Interviewer: The target is a DUF721 domain-containing protein from the Parcubacteria group.

Target sequence: MTKSLAEIMKLSRVGIDEFDVRYWVQRYVEGLLGGGVRCREVKGGRMVLVAESACLRQELYLLKEDLRVAVQQNTGYEAREIEVGYL

Starting minibinder: SDKAFDELADKFMDAIISGESFSALQDILVDFAELFEKSLEMLSKLIDFLESIVKAKKIPGLSKEELEILQEFLKKYITIIKDGKEKLAEEQNQ

Folding the sequences together gives this model.
């Protein structure tokens, strides 16, 4: 049976929860550190944050544990691994 | 038809500006599909609408990075809708 477009779109929910977490994290880190930080990826318990400067990367690194707690409390997502990298 | 499209488009933009979840945005996209999935004209209009958001440089209330995440999300659905439109066009040519 050929699925309707609406049915196909309903089935394409894979990763929507992780998009919601990614968006929440973006607002969170941007609110704390300002521009120049980005939540690049949230997938399978792994979060990748990137920043444009060494100072911002150091700030993100120091924030890791607070971020893990805040993400769990506000979204229910368990961020088992948080990586800080370069833009 | 055009009125229904405009109402859903307004609902979609309101959801973006008010910061609703991507699950909520996806629900509105499903509403678009349920109403318009058999009209090539309306599917083209939906694609154009979503692409205008993807091409936007600013949306009130969203940071640059928030907008980029939204645009990444929308590109997924634009691909799905384009494939659906292509299949519909093939069916109507047979």
């Amino acid at each position: 049976m050929t699925k309707s477009l609406a049915e196909i779109m309903k089935l394409s929910r894979v990763g929507i929860d992780e998009f919601d977490v990614r968006y929440w994290v973006q607002r969170y880190v941007e609110g704390l550190l300002g521009g120049g930080v980005r939540c690049r990826e949230v997938k399978g318990g792994r979060m990748v944050l990137v920043a444009e400067s060494a100072c911002l990367r150091q700030e993100l690194y120091l924030l890791k544990e607070d971020l893990r707690v805040a993400v769990q409390q506000n979204t229910g997502y368990e961020a088992r691994e948080i990586e800080v990298g370069y833009l | 038809s055009d009125k229904a499209f405009d109402e859903l488009a307004d609902k979609f933009m309101d959801a973006i500006i008010s910061g609703e979840s991507f699950s909520a945005l996806q629900d509105i996209l499903v509403d678009f599909a349920e109403l318009f999935e058999k009209s090539l004209e309306m599917l083209s209009k939906l694609i154009d609408f979503l692409e205008s958001i993807v091409k936007a440089k600013k949306i009130p209330g969203l940071s640059k990075e928030e907008l980029e995440i939204l645009q990444e999300f929308l590109k997924k659905y634009i691909t799905i809708i384009k494939d659906g439109k292509e299949k519909l066009a093939e069916e109507q040519n047979q």

Designer: Every structure and binding outcome here comes from computation, not experiment.

Interviewer: Does E72M cost us anything in binding to the target?

Designer: Yes, some binding is predicted to be lost. Glu72, in the binder's fourth helix, rests against the target's Phe19 and forms a salt bridge with its Arg22. Methionine touches both but cannot pair charges, which probably explains the loss. The starting design remains our template.

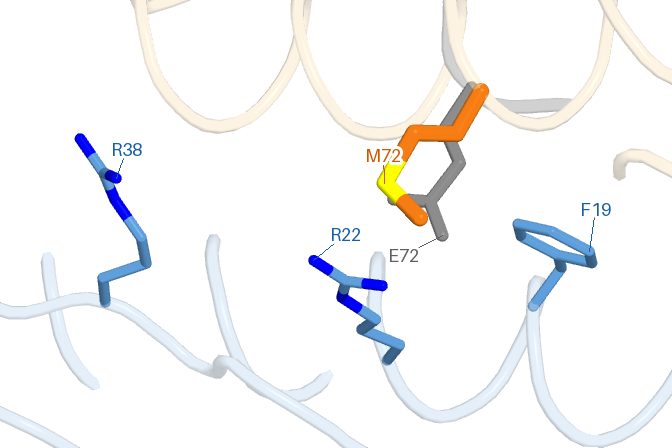
E72M near the target's Phe19, Arg22 and Arg38, with the old side chain gray, the new one orange and target residues blue. Throughout, dashed lines are the polar contacts of just the one model drawn; the discussion ignores those that don't recur across predictions.

Interviewer: Does S63Y strengthen the binder's hold on the target?

Designer: No, predicted binding gets weaker. Ser63, in a binder loop, hydrogen-bonds to the target's Glu30. Tyrosine merely leans on that residue. It has a hydroxyl too, but presumably carries it too far out to make the same bond. We keep serine.

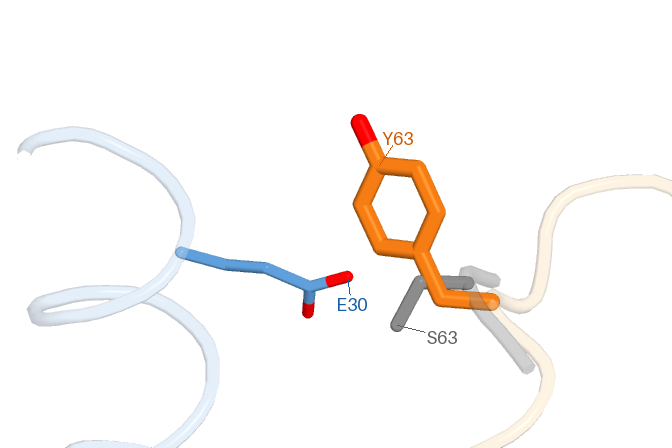
S63Y beside the target's Glu30.

Interviewer: Does F12L make this a better or a worse binder?

Designer: A better one, by prediction. Neither phenylalanine nor leucine at this site in the binder's first helix makes lasting contact with the target, so the contacts don't explain the gain. Leucine may suit the packing of the binder's own helices. This mutant becomes the template.

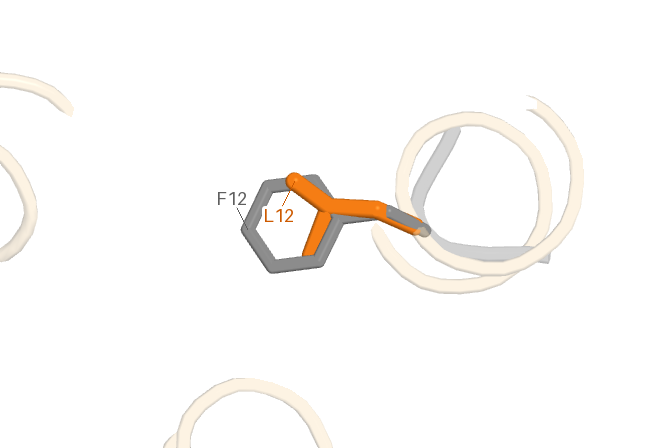
F12L, with no target residue close enough to be drawn.

Interviewer: Does the binder bind the target better with E34A?

Designer: No, the prediction is about the same. Glu34, in the binder's second helix, makes a salt bridge with the target's Lys10, whereas alanine only grazes the target's Ala6. That bridge seems dispensable, perhaps because water competes for both charges. The template keeps Glu34.

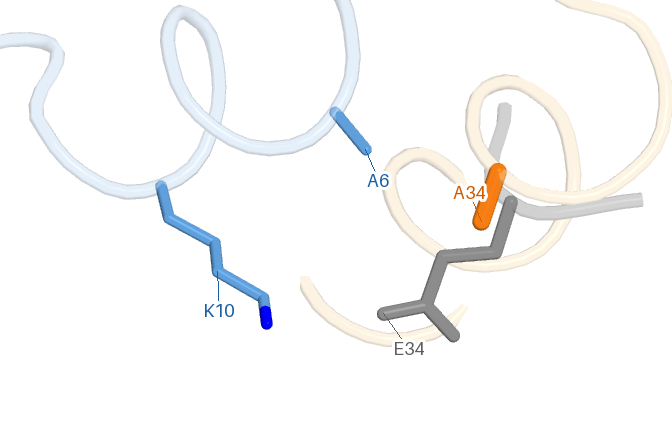
E34A with the target's Ala6 and Lys10.

Interviewer: Does the F22M mutant bind more tightly than the template?

Designer: No, modelled binding is weaker. Phe22, in the binder's second helix, nestles against the target's Phe19, Asp20 and Tyr23, with a backbone hydrogen bond to Asp20. Methionine keeps all that and also reaches the target's Ile16. I infer that a flat, rigid ring fits these aromatic neighbors better than a flexible chain, so Phe22 stays.

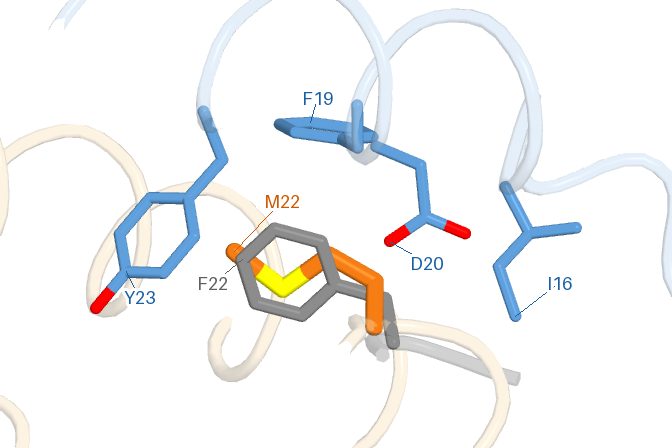
F22M among the target's Ile16, Phe19, Asp20 and Tyr23.

Interviewer: Is there any binding cost to I81H?

Designer: Yes, the prediction shows a loss. Ile81, in the binder's fourth helix, lies against the target's Met9. Histidine touches both Met9 and Leu5, and the binder's Glu34 picks up the target's Ala6, but the binder's Ala33 loses Met9. A polar ring probably suits this greasy patch less well. We keep isoleucine.

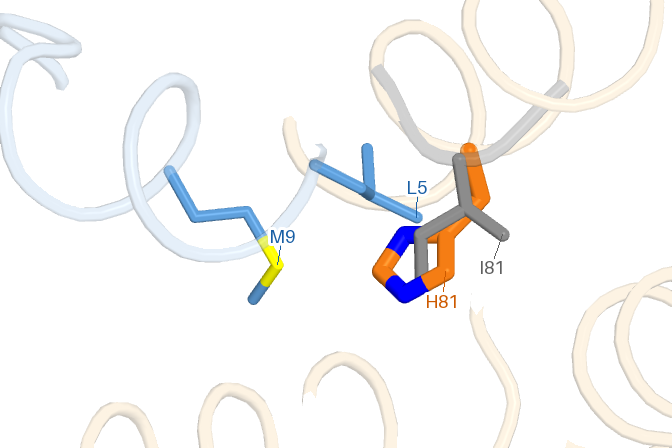
I81H next to the target's Leu5 and Met9.

Interviewer: Does E65G strengthen the binder's grip?

Designer: Yes, predicted binding strengthens greatly. Glu65, in the binder's fourth helix, presses on the target's Gln26 and Arg38 and sits near the like charge of its Glu30. Glycine only brushes Gln26 and Arg38. Removing the side chain may relieve crowding, repulsion or both. This mutant is the new template.

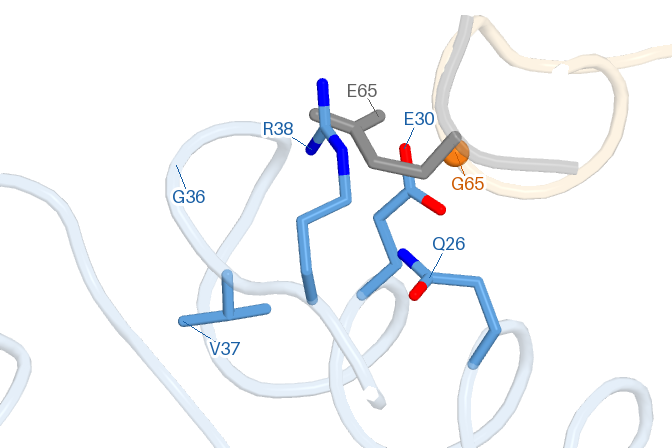
E65G near the target's Gln26, Glu30, Gly36, Val37 and Arg38.

Interviewer: Is the binder better or worse with G65L?

Designer: Far worse, according to the prediction. Leucine restores packing against the target's Gln26 and Arg38 without restoring the negative charge. Since both glutamate and leucine fare much worse than glycine, charge is unlikely to be the whole story, and there may simply be too little room. Gly65 stays.

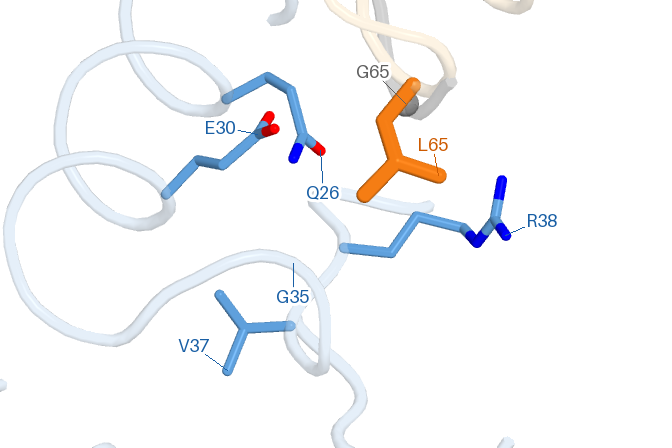
G65L near the target's Gln26, Glu30, Gly35, Val37 and Arg38.

Interviewer: Does it bind better with I69V?

Designer: No, it is predicted to bind worse. Ile69, in the binder's fourth helix, sits among the target's Phe19, Arg22, Tyr23 and Gln26. Valine, shorter by a carbon, no longer reaches Gln26 and probably leaves the site underfilled. The template is unchanged.

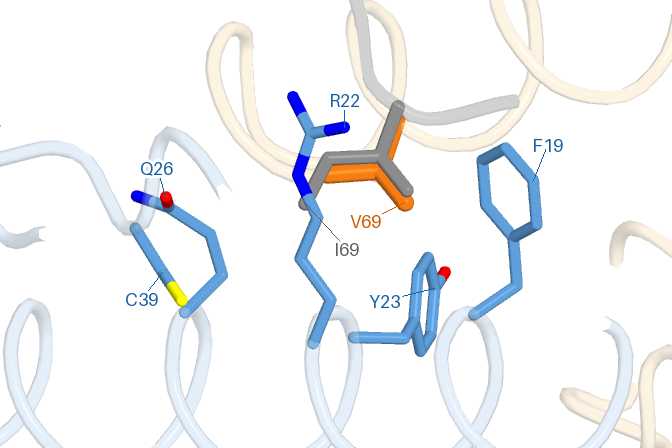
I69V among the target's Phe19, Arg22, Tyr23, Gln26 and Cys39.

Interviewer: Does I69F bind more tightly than the template?

Designer: No, computed binding is much weaker. Phenylalanine touches the same target residues as isoleucine, but its neighbors shift. The binder's Phe73 gains the target's Ile16, and the binder's Lys76 leaves the target's Phe19 and hydrogen-bonds to the backbone of its Ser12. Taken with valine, this suggests a site that needs isoleucine's size and shape, so we keep it.

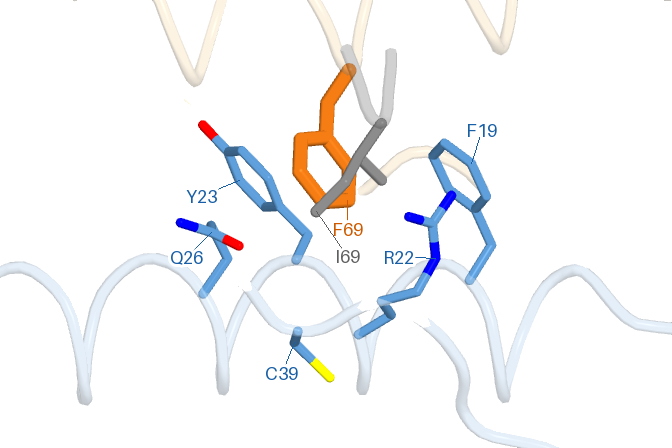
I69F among the target's Phe19, Arg22, Tyr23, Gln26 and Cys39.

Interviewer: Does F73A cost us any binding?

Designer: Yes, a great deal in the prediction. Phe73, in the binder's fourth helix, lies against the target's Phe19. Alanine still touches it, but with only a methyl group, and the binder's Ala33 loses the target's Met9. The missing ring probably leaves a hollow in the hydrophobic packing. Phe73 stays.

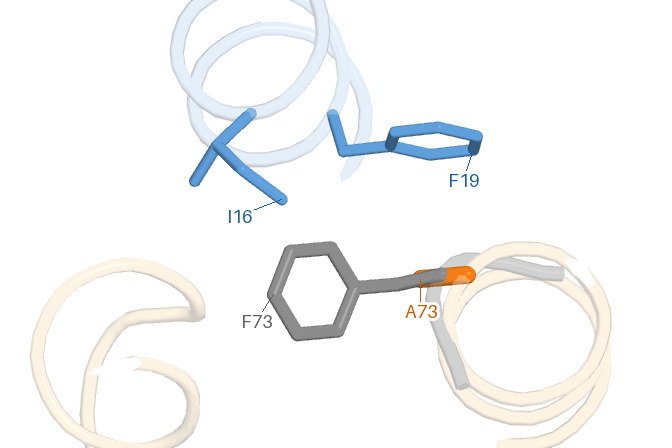
F73A beside the target's Ile16 and Phe19.

Interviewer: Does L29N strengthen the hold?

Designer: No, the modelled hold weakens. Leucine and asparagine alike only skim the target's Met9 from the binder's second helix. Farther along, though, the binder's Ala33 loses Met9, its Glu34 loses the bridge to the target's Lys10, and its Glu37 loses a hydrogen bond to the backbone of the target's Ala6. Leucine may keep this stretch in position, and we retain it.

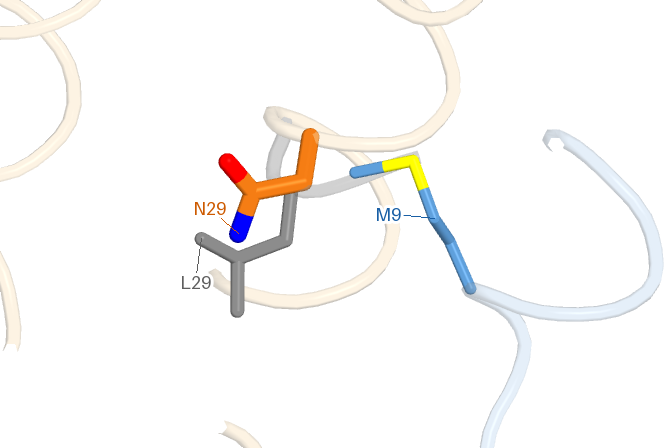
L29N near the target's Met9.

Interviewer: Does Q26R give a better or a worse binder?

Designer: A better binder is predicted. In the template, Gln26 of the binder's second helix hydrogen-bonds to the target's Arg13 and the backbone of its Met9, and rests on its Arg13 and Ile16. Arginine keeps only Ile16, while the binder's Leu43, in the third helix, gains the target's Leu5. Losing hydrogen bonds hardly explains a gain, so the cause is unclear. The mutation joins the template.

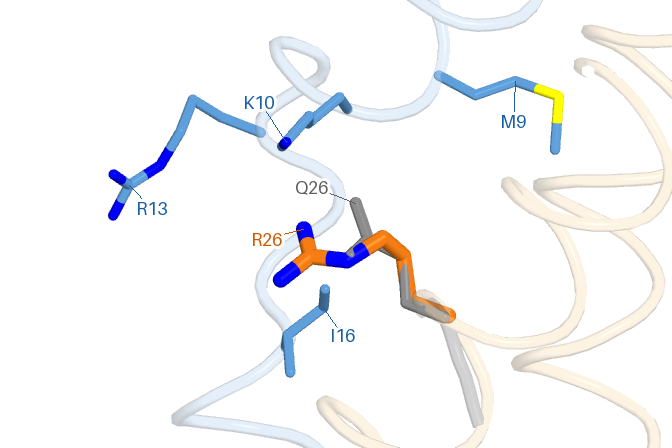
Q26R with the target's Met9, Lys10, Arg13 and Ile16.

Interviewer: Is binding better with F73W?

Designer: No, worse in the prediction. Tryptophan still lies on the target's Phe19, and the binder's Arg26 gains a hydrogen bond to the backbone of the target's Lys10. However, the binder's Leu43 loses the target's Leu5, and its Glu66 stops packing on the target's Arg27 and moves away from Glu30. Alanine seems too small here and tryptophan too bulky, so phenylalanine stays.

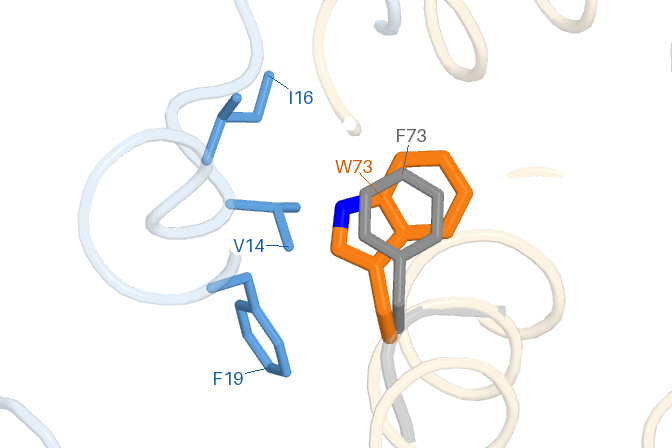
F73W near the target's Val14, Ile16 and Phe19.

Interviewer: Does K57E bind more tightly than the template?

Designer: No, predicted binding is essentially unchanged. Neither lysine nor glutamate in this binder loop keeps in contact with the target, which may be why reversing the charge matters little. The binder's Leu43 loses the target's Leu5 here too, suggesting that this contact is not decisive. We keep Lys57.

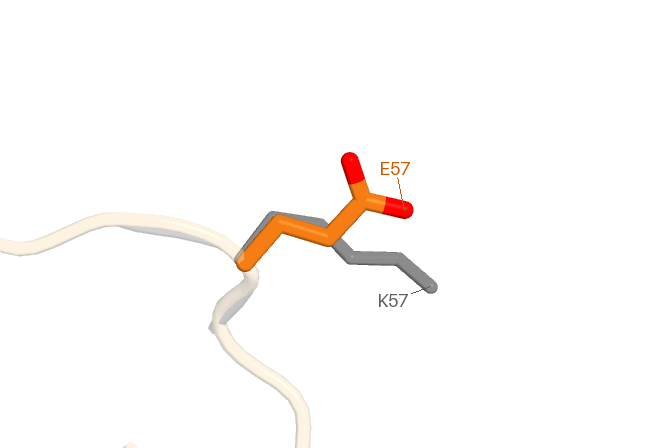
K57E, with no target residue near enough to be drawn.

Interviewer: Do we give up any binding with F22A?

Designer: Yes, the predicted loss is large. Alanine keeps the backbone hydrogen bond to the target's Asp20 and touches its Ile16 and Phe19, but no longer packs against Asp20 or Tyr23. The binder's Glu72 also loses Phe19, its Leu43 loses the target's Leu5, and its Glu66 moves away from the target's Glu30. As with methionine, the ring appears to be what is missed. Phe22 stays.

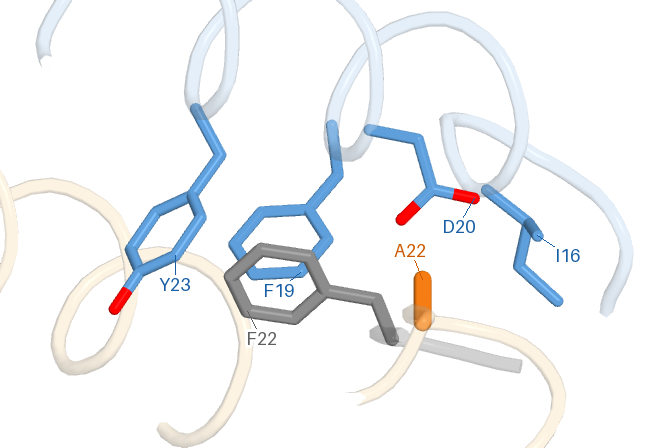
F22A among the target's Ile16, Phe19, Asp20 and Tyr23.

Interviewer: Which design comes out best overall?

Designer: The one carrying F12L+E65G+Q26R. It is predicted to bind far better than the starting design, with a confidently modelled interface, and E65G gives the largest step.

Its sequence is: SDKAFDELADKLMDAIISGESFSALRDILVDFAELFEKSLEMLSKLIDFLESIVKAKKIPGLSKGELEILQEFLKKYITIIKDGKEKLAEEQNQ

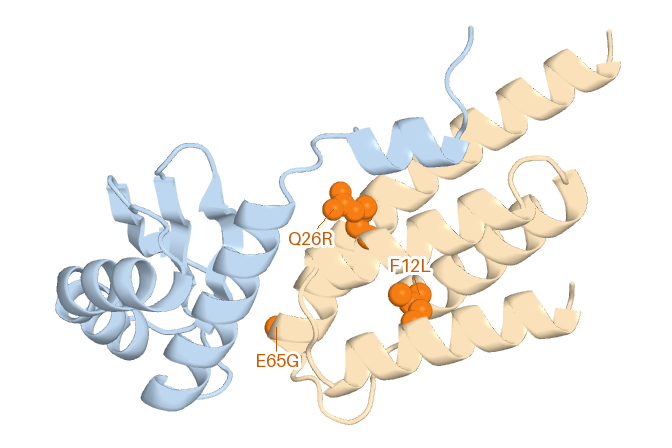
The whole final complex, with the target pale blue, the binder pale orange and side chains that differ from the start as orange spheres.

Interviewer: What does this target want from a binder?

Designer: The predictions favor closely fitted hydrophobic side chains around the target's Phe19 and Tyr23, supplied by the binder's Phe22, Ile69 and Phe73. Every replacement tried at those positions lowers predicted binding, even when it touches the same residues. A second patch, at the target's Leu5 and Met9, is covered by the binder's Val30, Ala33, Tyr77 and Ile81, with Leu29 apparently supporting it. Polar replacements at binder positions 29 and 81 are disfavored.

Among polar contacts, the predictions favor keeping the binder's Glu72 paired with the target's Arg22 and its Ser63 bonded to the target's Glu30, while the bridge from the binder's Glu34 looks optional. They also favor Leu12 and Arg26 in the binder, for reasons the contacts leave open. At binder position 65, facing the target's Gln26 and Arg38, they strongly favor glycine, and a bulky side chain, whether acidic or greasy, is the thing to avoid.